The target was the bacterial large ribosomal subunit protein uL29.

Target sequence: MKNSEITALSAEDLQEKLNTEKANLQTMRFAHAISPLENPIKIRETKRLVARLSTEVRRRENEANS

Starting antibody Fv, with heavy (HC) and light (LC) chains each numbered sequentially: VH: EVQLLESGGGLVQPGGSLRLSCAASGFTLSNHRMSWVRQAPGKGLEWVSSIRADSGKTYYADSVKGRFTISRDNSKNTLYLQMNSLRAEDTAVYYCARGGHPSVVYYIPMAVWGQGTTVTVSS VL: QAVLTQPASLSASPGASASLTCTLRSGFDVGITDIYWYQQKPGSPPQYLLRYESDSDKQQGSGVPSRFSGSKDASANAGILLISGLQSEDEADYYCMISLNIVYVFGGGTKLTVL

Predicted complex (target, then binder):
């Protein structure tokens, strides 16, 4: 997912996308702990996406508070 | 001043219906995520339902899916909860809640709360 | 098994500090979870206190005193609400909440008594 796509999300879509990717990460980390053959590349990609979405949420929060 | 005022609670028999209202003042209701949260007597909080500001998409707790419908009337600045097929376990105080500041309203899903309206479901 | 577990009660003296825990069920990682905290006094609706994800990703509710703060204990898989300098008006029920995708889940609540 490109940075331009993230910045174009509505506030509600951004928060829902963040919540969904966090839930996906919880599921993948649990599945990985049970079966170590799960795809660690997808876990890493999902962690990175969560961080990027969180950064955009914080950026918008800071703008609202200024 | 931002205010939320719930109404429409009362005593109803199992299988009955009620419609709760939440009148909003001091802000435009359709610009915010709105939620219903309930609290059974002596118990904790339970999220019931939400409606999105931009899309109007609705979400429900599993305990109420198929029985409850959240909606809003933007011309009256009022949120509704239609409750059908009521059960004894639906007995609770029902709170209306608004998401936080408009630019972060979807980040803090339940920031401003009303005073609640009481629903009692008993034979 | 409950997703969020909070102790039913906690007592502390005026002027002391209280640590209220919110433990996530096995299979959830507190380290990537936003923890929301709410206060409810008897006969009143809940009030939003704060959100905590990390020291660089947190938000204090409007008008909430700075003596309320959030943290996490990774070894216990728990969110923590710290209340310092306890006052008698802090006696209340405290709930943690998280988002699971599109739904919200509250903990069972902790009754804080200030003696």
């Amino acid at each position: 997912m490109k940075n331009s796509e993230i910045t174009a999300l509505s506030a509600e879509d951004l928060q829902e996308k963040l919540n969904t990717e966090k839930a996906n990460l919880q599921t993948m980390r649990f599945a990985h702990a049970i079966s170590p053959l799960e795809n660690p590349i997808k876990i890493r990609e999902t962690k990175r996406l969560v961080a990027r979405l969180s950064t955009e949420v914080r950026r918008r929060e800071n703008e609202a508070n200024s | 001043e931002v205010q939320l005022l719930e109404s429409g609670g009362g005593l109803v028999q199992p299988g009955g219906s009620l419609r709760l209202s939440c009148a909003a003042s001091g802000f435009t209701l359709s610009n915010h995520r709105m939620s219903w949260v309930r609290q059974a007597p002596g118990k904790g909080l339970e999220w019931v339902s939400s409606i999105r500001a931009d899309s109007g998409k609705t979400y429900y707790a599993d305990s109420v899916k198929g029985r409850f419908t959240i909606s809003r009337d933007n011309s009256k600045n009022t949120l509704y909860l239609q409750m059908n097929s009521l059960r004894a376990e639906d007995t609770a105080v029902y709170y209306c809640a608004r998401g936080g500041h408009p630019s972060v309203v979807y980040y803090i899903p339940m920031a401003v709360w009303g005073q609640g309206t009481t629903v009692t479901v008993s034979s | 098994q409950a997703v969020l577990t909070q102790p039913a009660s906690l007592s502390a003296s005026p002027g002391a500090s209280a640590s209220l825990t919110c433990t996530l069920r096995s299979g959830f990682d507190v380290g990537i979870t936003d923890i929301y905290w709410y206060q409810q006094k008897p006969g009143s609706p809940p009030q939003y206190l704060l959100r905590y994800e990390s020291d660089s990703d947190k938000q204090q509710g409007s008008g909430v005193p700075s003596r309320f703060s959030g943290s996490k204990d990774a070894s216990a898989n728990a969110g923590i609400l710290l209340i310092s300098g306890l006052q008698s008006e802090d006696e209340a029920d405290y709930y943690c909440m998280i988002s699971l995708n599109i739904v919200y889940v509250f903990g069972g609540g902790t009754k804080l008594t200030v003696l």

Every structure and effect on binding here came from a computational prediction of the interface, and none was measured.

As a result of changing HC Arg33 to Ile in CDR-H1, predicted affinity fell below that of the starting design, the initial baseline. The arginine had formed salt bridges with target Glu12 and Glu16, which isoleucine cannot do. That loss was a plausible cause, although the mutant could not be placed reliably on the target.

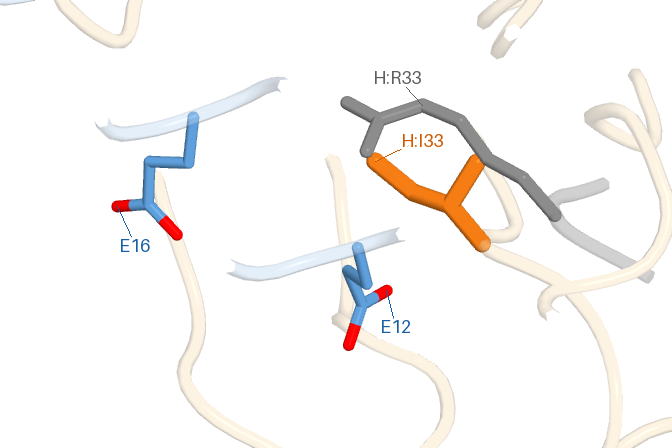
HC Arg33 to Ile beside target Glu12 and Glu16, with the old side chain gray, the new one orange and target residues blue. Dashes in these pictures mark polar contacts in a single prediction; the text goes by what most predictions agree on, which may be fewer bonds.

The binder with LC Arg51 changed to Lys, in the framework, was predicted to match the baseline and was not kept. Arginine had sat near the like-charged target Arg58, whereas lysine made no lasting contact. HC Tyr107 also lost touch with target Val57.

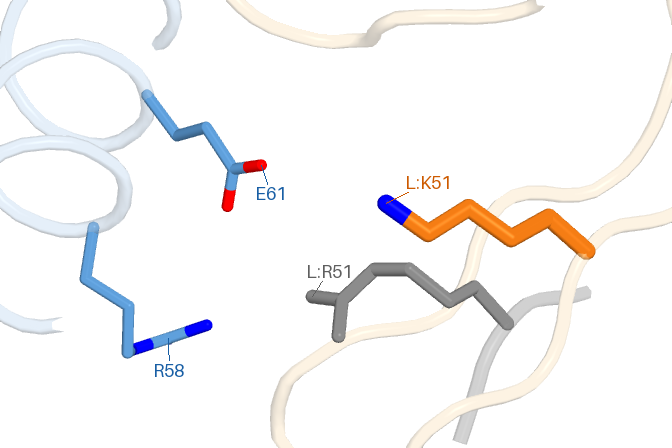
LC Arg51 to Lys, with target Arg58 and Glu61.

The HC Tyr107 to Thr mutant's computed affinity rose above the baseline. In CDR-H3, the tyrosine had rested against target Gln15, Val57 and Arg58, while threonine instead met target Glu61 and hydrogen-bonded to it. A smaller polar side chain may have fitted better against these helices. This mutant became the baseline.

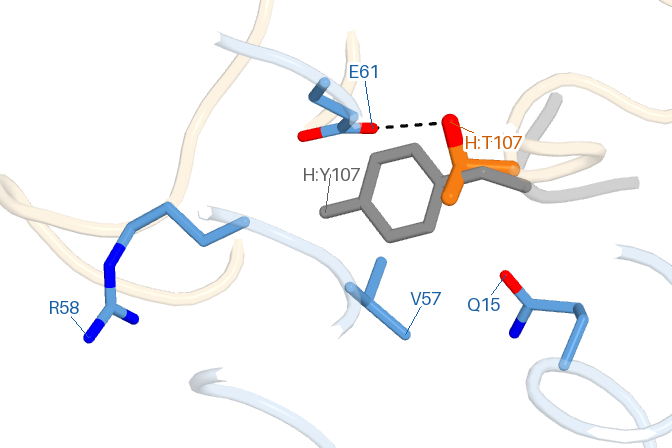
HC Tyr107 to Thr, with target Gln15, Val57, Arg58 and Glu61.

When LC Asp29 to Glu was modelled, it came out level with the baseline and was set aside. Both CDR-L1 acids made a backbone hydrogen bond to target Gln26 and a salt bridge with target Arg29, so the extra length apparently added nothing.

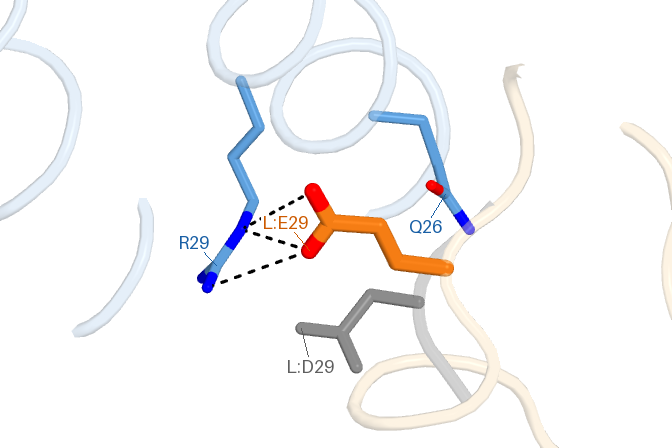
LC Asp29 to Glu, with target Gln26 and Arg29.

Next came HC Arg52 to Tyr in CDR-H2, giving a binder predicted to be far looser than the baseline. The arginine had formed salt bridges with target Glu12, Asp13 and Glu16. The mutant's position on the target was uncertain, but removing a positive charge from this acidic patch was a likely cause.

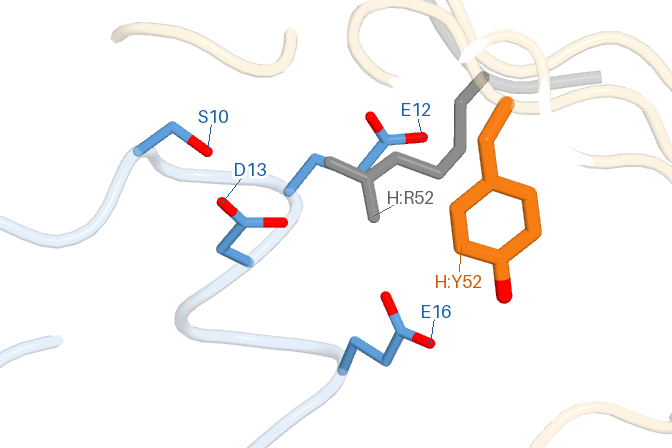
HC Arg52 to Tyr, with target Ser10, Glu12, Asp13 and Glu16.

LC Asn101 to Gly was assessed in CDR-L3, and the binder was predicted to outperform the baseline. A hydrogen bond to target Thr20 gave way to glancing contact with target Asn19, Thr20 and Ala23. LC Ile102 settled against target Glu16, while HC Arg33 lost its salt bridge to that residue and HC Arg52 lost its bridge to target Glu12. Glycine may have let the loop reseat, though the contacts did not clearly explain the gain. The change was carried forward.

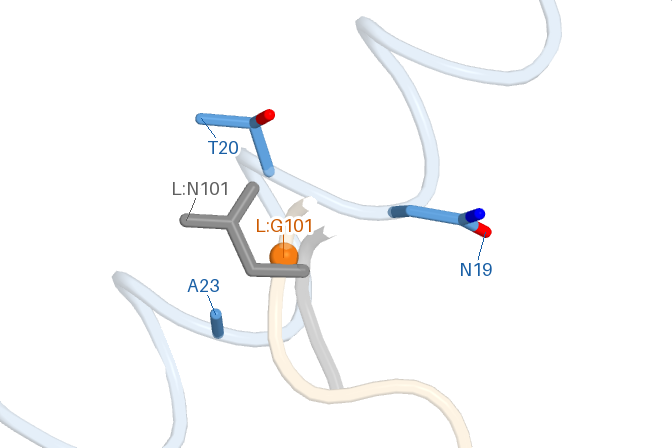
LC Asn101 to Gly, with target Asn19, Thr20 and Ala23.

As a result of HC Arg52 to Tyr, HC Pro102 to Leu and LC Asp29 to Gln together, predicted affinity dropped far below the baseline. Tyrosine lay against target Glu12 and Glu16 without arginine's salt bridges to target Asp13 and Glu16. Leucine, like proline, only grazed target Ala11, and glutamine replaced the salt bridge to target Arg29 with a hydrogen bond. A new bridge from HC Lys57 to target Glu16 did not compensate. Losing HC Arg52 was the likeliest cause, given its earlier effect alone.

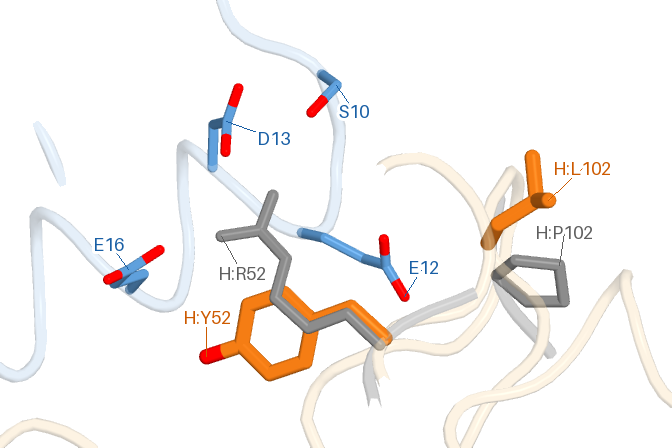
HC Arg52 to Tyr and HC Pro102 to Leu, with target Ser10, Glu12, Asp13 and Glu16.

The binder with HC Pro102 to Gln, LC Phe28 to Leu and LC Thr33 to Asn was predicted to outbind the baseline. The CDR-H3 glutamine only brushed target Ala11 and Glu12. In CDR-L1, leucine nestled against target Gln26, which phenylalanine had scarcely reached, and asparagine kept threonine's hydrogen bond to it. Elsewhere, HC Tyr59 gained contact with target Glu16, and LC Ser99 a hydrogen bond to target Asn19. No single change could be credited, and all three entered the baseline.

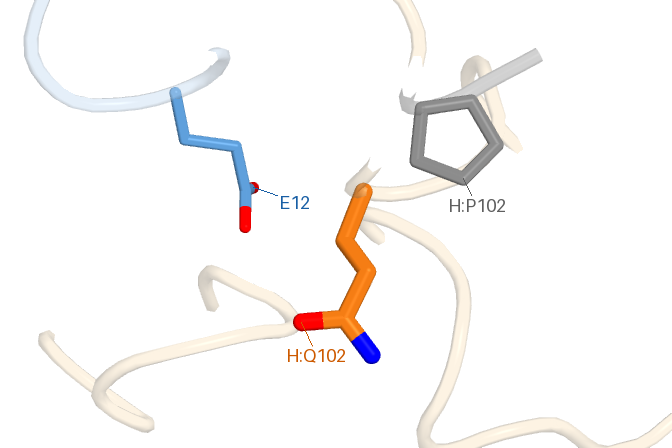
HC Pro102 to Gln, with target Glu12.

For the mutant combining HC Asp54 to Gly, HC Tyr106 to Arg and HC Thr107 to Glu, expected affinity stayed level with the baseline. Glycine lost a hydrogen bond to target Ser10 but removed a negative charge beside target Glu12 and Asp13. Arginine kept tyrosine's contact with target Glu61 while bringing a positive charge near target Arg58. The threonine by now only skimmed target Gln15, and glutamate found no stable partner. Gains and losses may have cancelled, and none of the changes was kept.

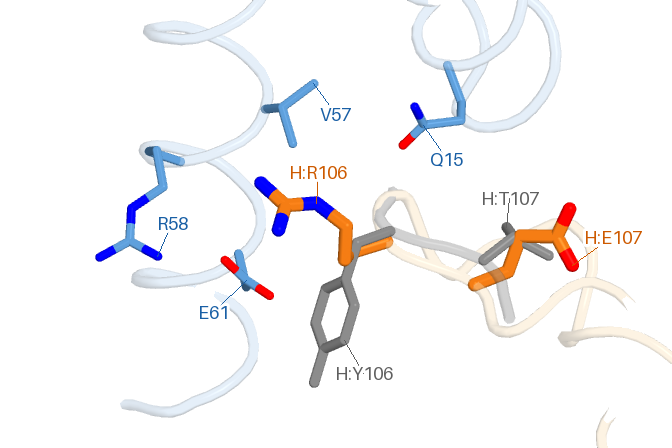
HC Tyr106 to Arg and HC Thr107 to Glu, with target Gln15, Val57, Arg58 and Glu61.

When HC Arg33 to Gly, HC Val105 to Gln and LC Asn33 to Gly were modelled together, they came out even with the baseline, which stood. HC Arg33 now hardly reached target Glu12, perhaps making it easier to spare than before. In CDR-H3, glutamine retained valine's contacts with target Ala11, Val57 and Arg60, reached target Glu61 and hydrogen-bonded to the backbone of target Ala11. LC Gly33 lost the hydrogen bond to target Gln26, but the backbone of LC Ile32 supplied another.

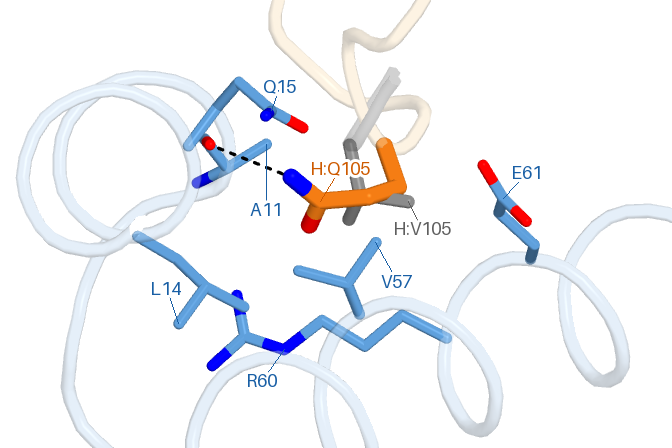
HC Val105 to Gln, with target Ala11, Val57, Arg60 and Glu61.

The next mutant joined HC Asp54 to Ser, HC Val105 to Asn and LC Leu28 back to Phe, and was a looser predicted binder than the baseline. Serine hydrogen-bonded to target Glu12 but no longer to target Ser10. Asparagine gave up valine's contacts with target Ala11, Val57 and Arg60 and only grazed target Glu61. Phenylalanine, like leucine, lay against target Gln26. Poorer CDR-H3 packing may have contributed, but the changes were not tested separately.

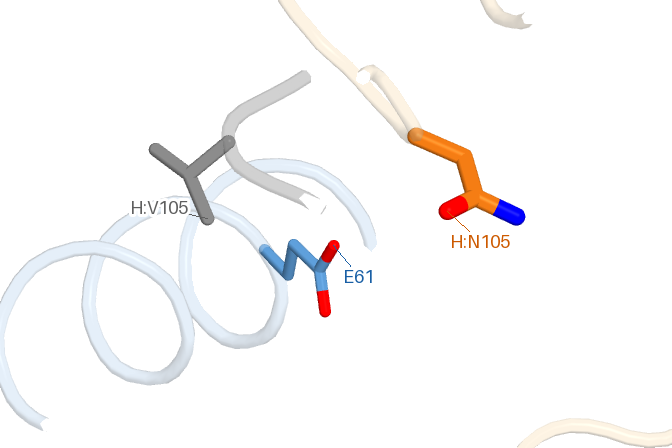
HC Val105 to Asn near target Glu61, with the old binder laid onto the new pose.

LC Ile102 to Thr was assessed, and the modelled binder performed like the baseline, so isoleucine stayed. Both branched side chains rested against target Glu16, suggesting that this CDR-L3 contact did not need a strongly hydrophobic residue.

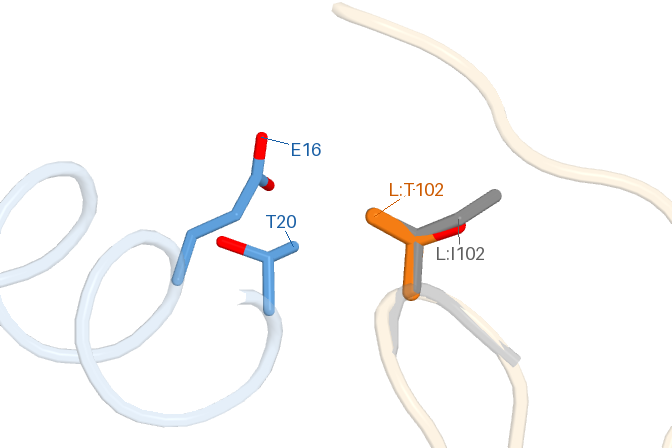
LC Ile102 to Thr, with target Glu16 and Thr20.

As a result of LC Ile32 to Thr in CDR-L1, predicted affinity decreased from the baseline. The backbone hydrogen bond to target Lys22 survived, but the close fit against target Lys22 and Gln26 was lost. Threonine was probably too small and polar to cover the carbon stems of those side chains.

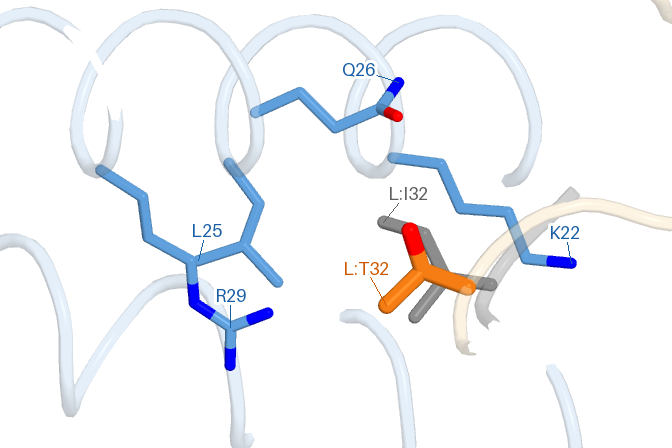
LC Ile32 to Thr, with target Lys22, Leu25, Gln26 and Arg29.

The binder with HC Val105 changed to His matched the baseline in predicted affinity and was not adopted. Histidine traded valine's contacts with target Ala11, Val57 and Arg60 for contact with target Glu61. Valine's particular contacts therefore seemed replaceable, at least by a side chain that found support nearby.

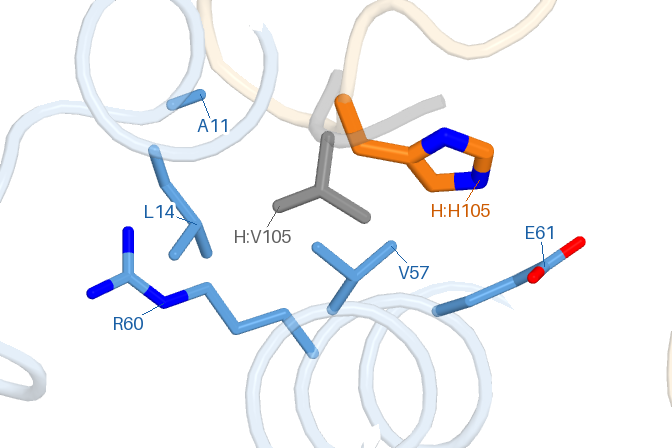
HC Val105 to His, with target Ala11, Val57, Arg60 and Glu61.

The HC Tyr59 to Gly mutant's computed affinity sank below the baseline. This CDR-H2 tyrosine had both leaned on target Glu16 and hydrogen-bonded to it. Glycine did neither, which probably accounted for the drop, though HC Tyr106 also lost contact with target Glu61.

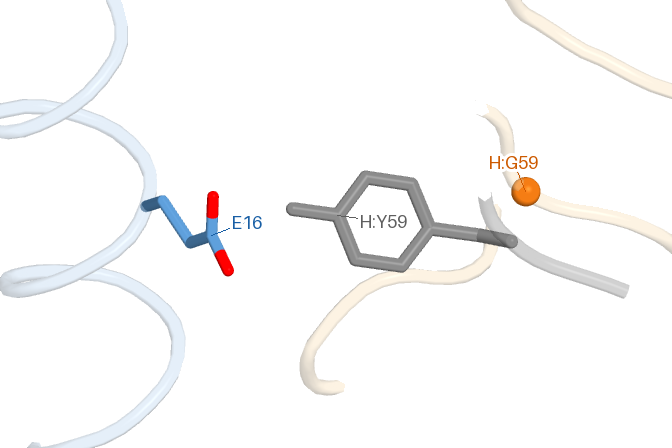
HC Tyr59 to Gly, with target Glu16.

The best design overall carried HC Pro102 to Gln, HC Tyr107 to Thr, LC Phe28 to Leu, LC Thr33 to Asn and LC Asn101 to Gly. It was predicted to bind far better than the start, with moderate confidence in its modelled interface.

Final sequence: VH: EVQLLESGGGLVQPGGSLRLSCAASGFTLSNHRMSWVRQAPGKGLEWVSSIRADSGKTYYADSVKGRFTISRDNSKNTLYLQMNSLRAEDTAVYYCARGGHQSVVYTIPMAVWGQGTTVTVSS VL: QAVLTQPASLSASPGASASLTCTLRSGLDVGINDIYWYQQKPGSPPQYLLRYESDSDKQQGSGVPSRFSGSKDASANAGILLISGLQSEDEADYYCMISLGIVYVFGGGTKLTVL

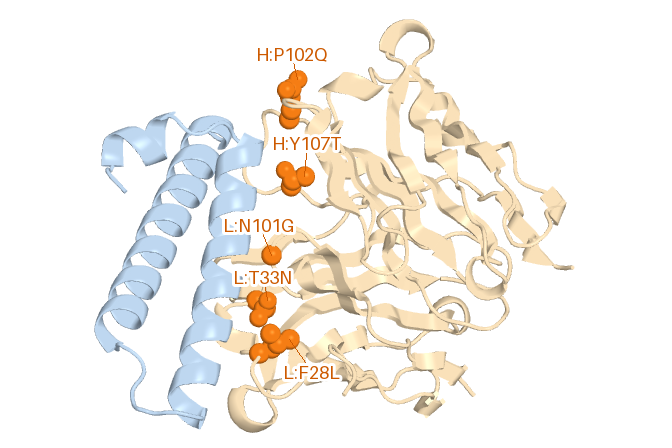
The final complex, with the target pale blue, the binder pale orange and side chains that differ from the start as orange spheres.

At the target's acidic patch of Glu12, Asp13 and Glu16, the predictions favored the positive charge of HC Arg52 and the ring and hydroxyl of HC Tyr59. Against target Lys22 and Gln26, they favored a hydrophobic side chain such as LC Ile32. Acidic LC Asp29, Asp34 and Asp57 paired with target Arg29, Lys22 and Arg58 respectively, though the latter two aspartates were never varied. The predictions also preferred smaller residues at HC 107 and LC 101, and tolerated some variety at HC 105 and LC 102 where contact was maintained. The changes to avoid were replacing HC Arg52 with a neutral aromatic, stripping the side chain from HC Tyr59, making LC Ile32 smaller and polar, and removing HC Arg33 while it still formed salt bridges.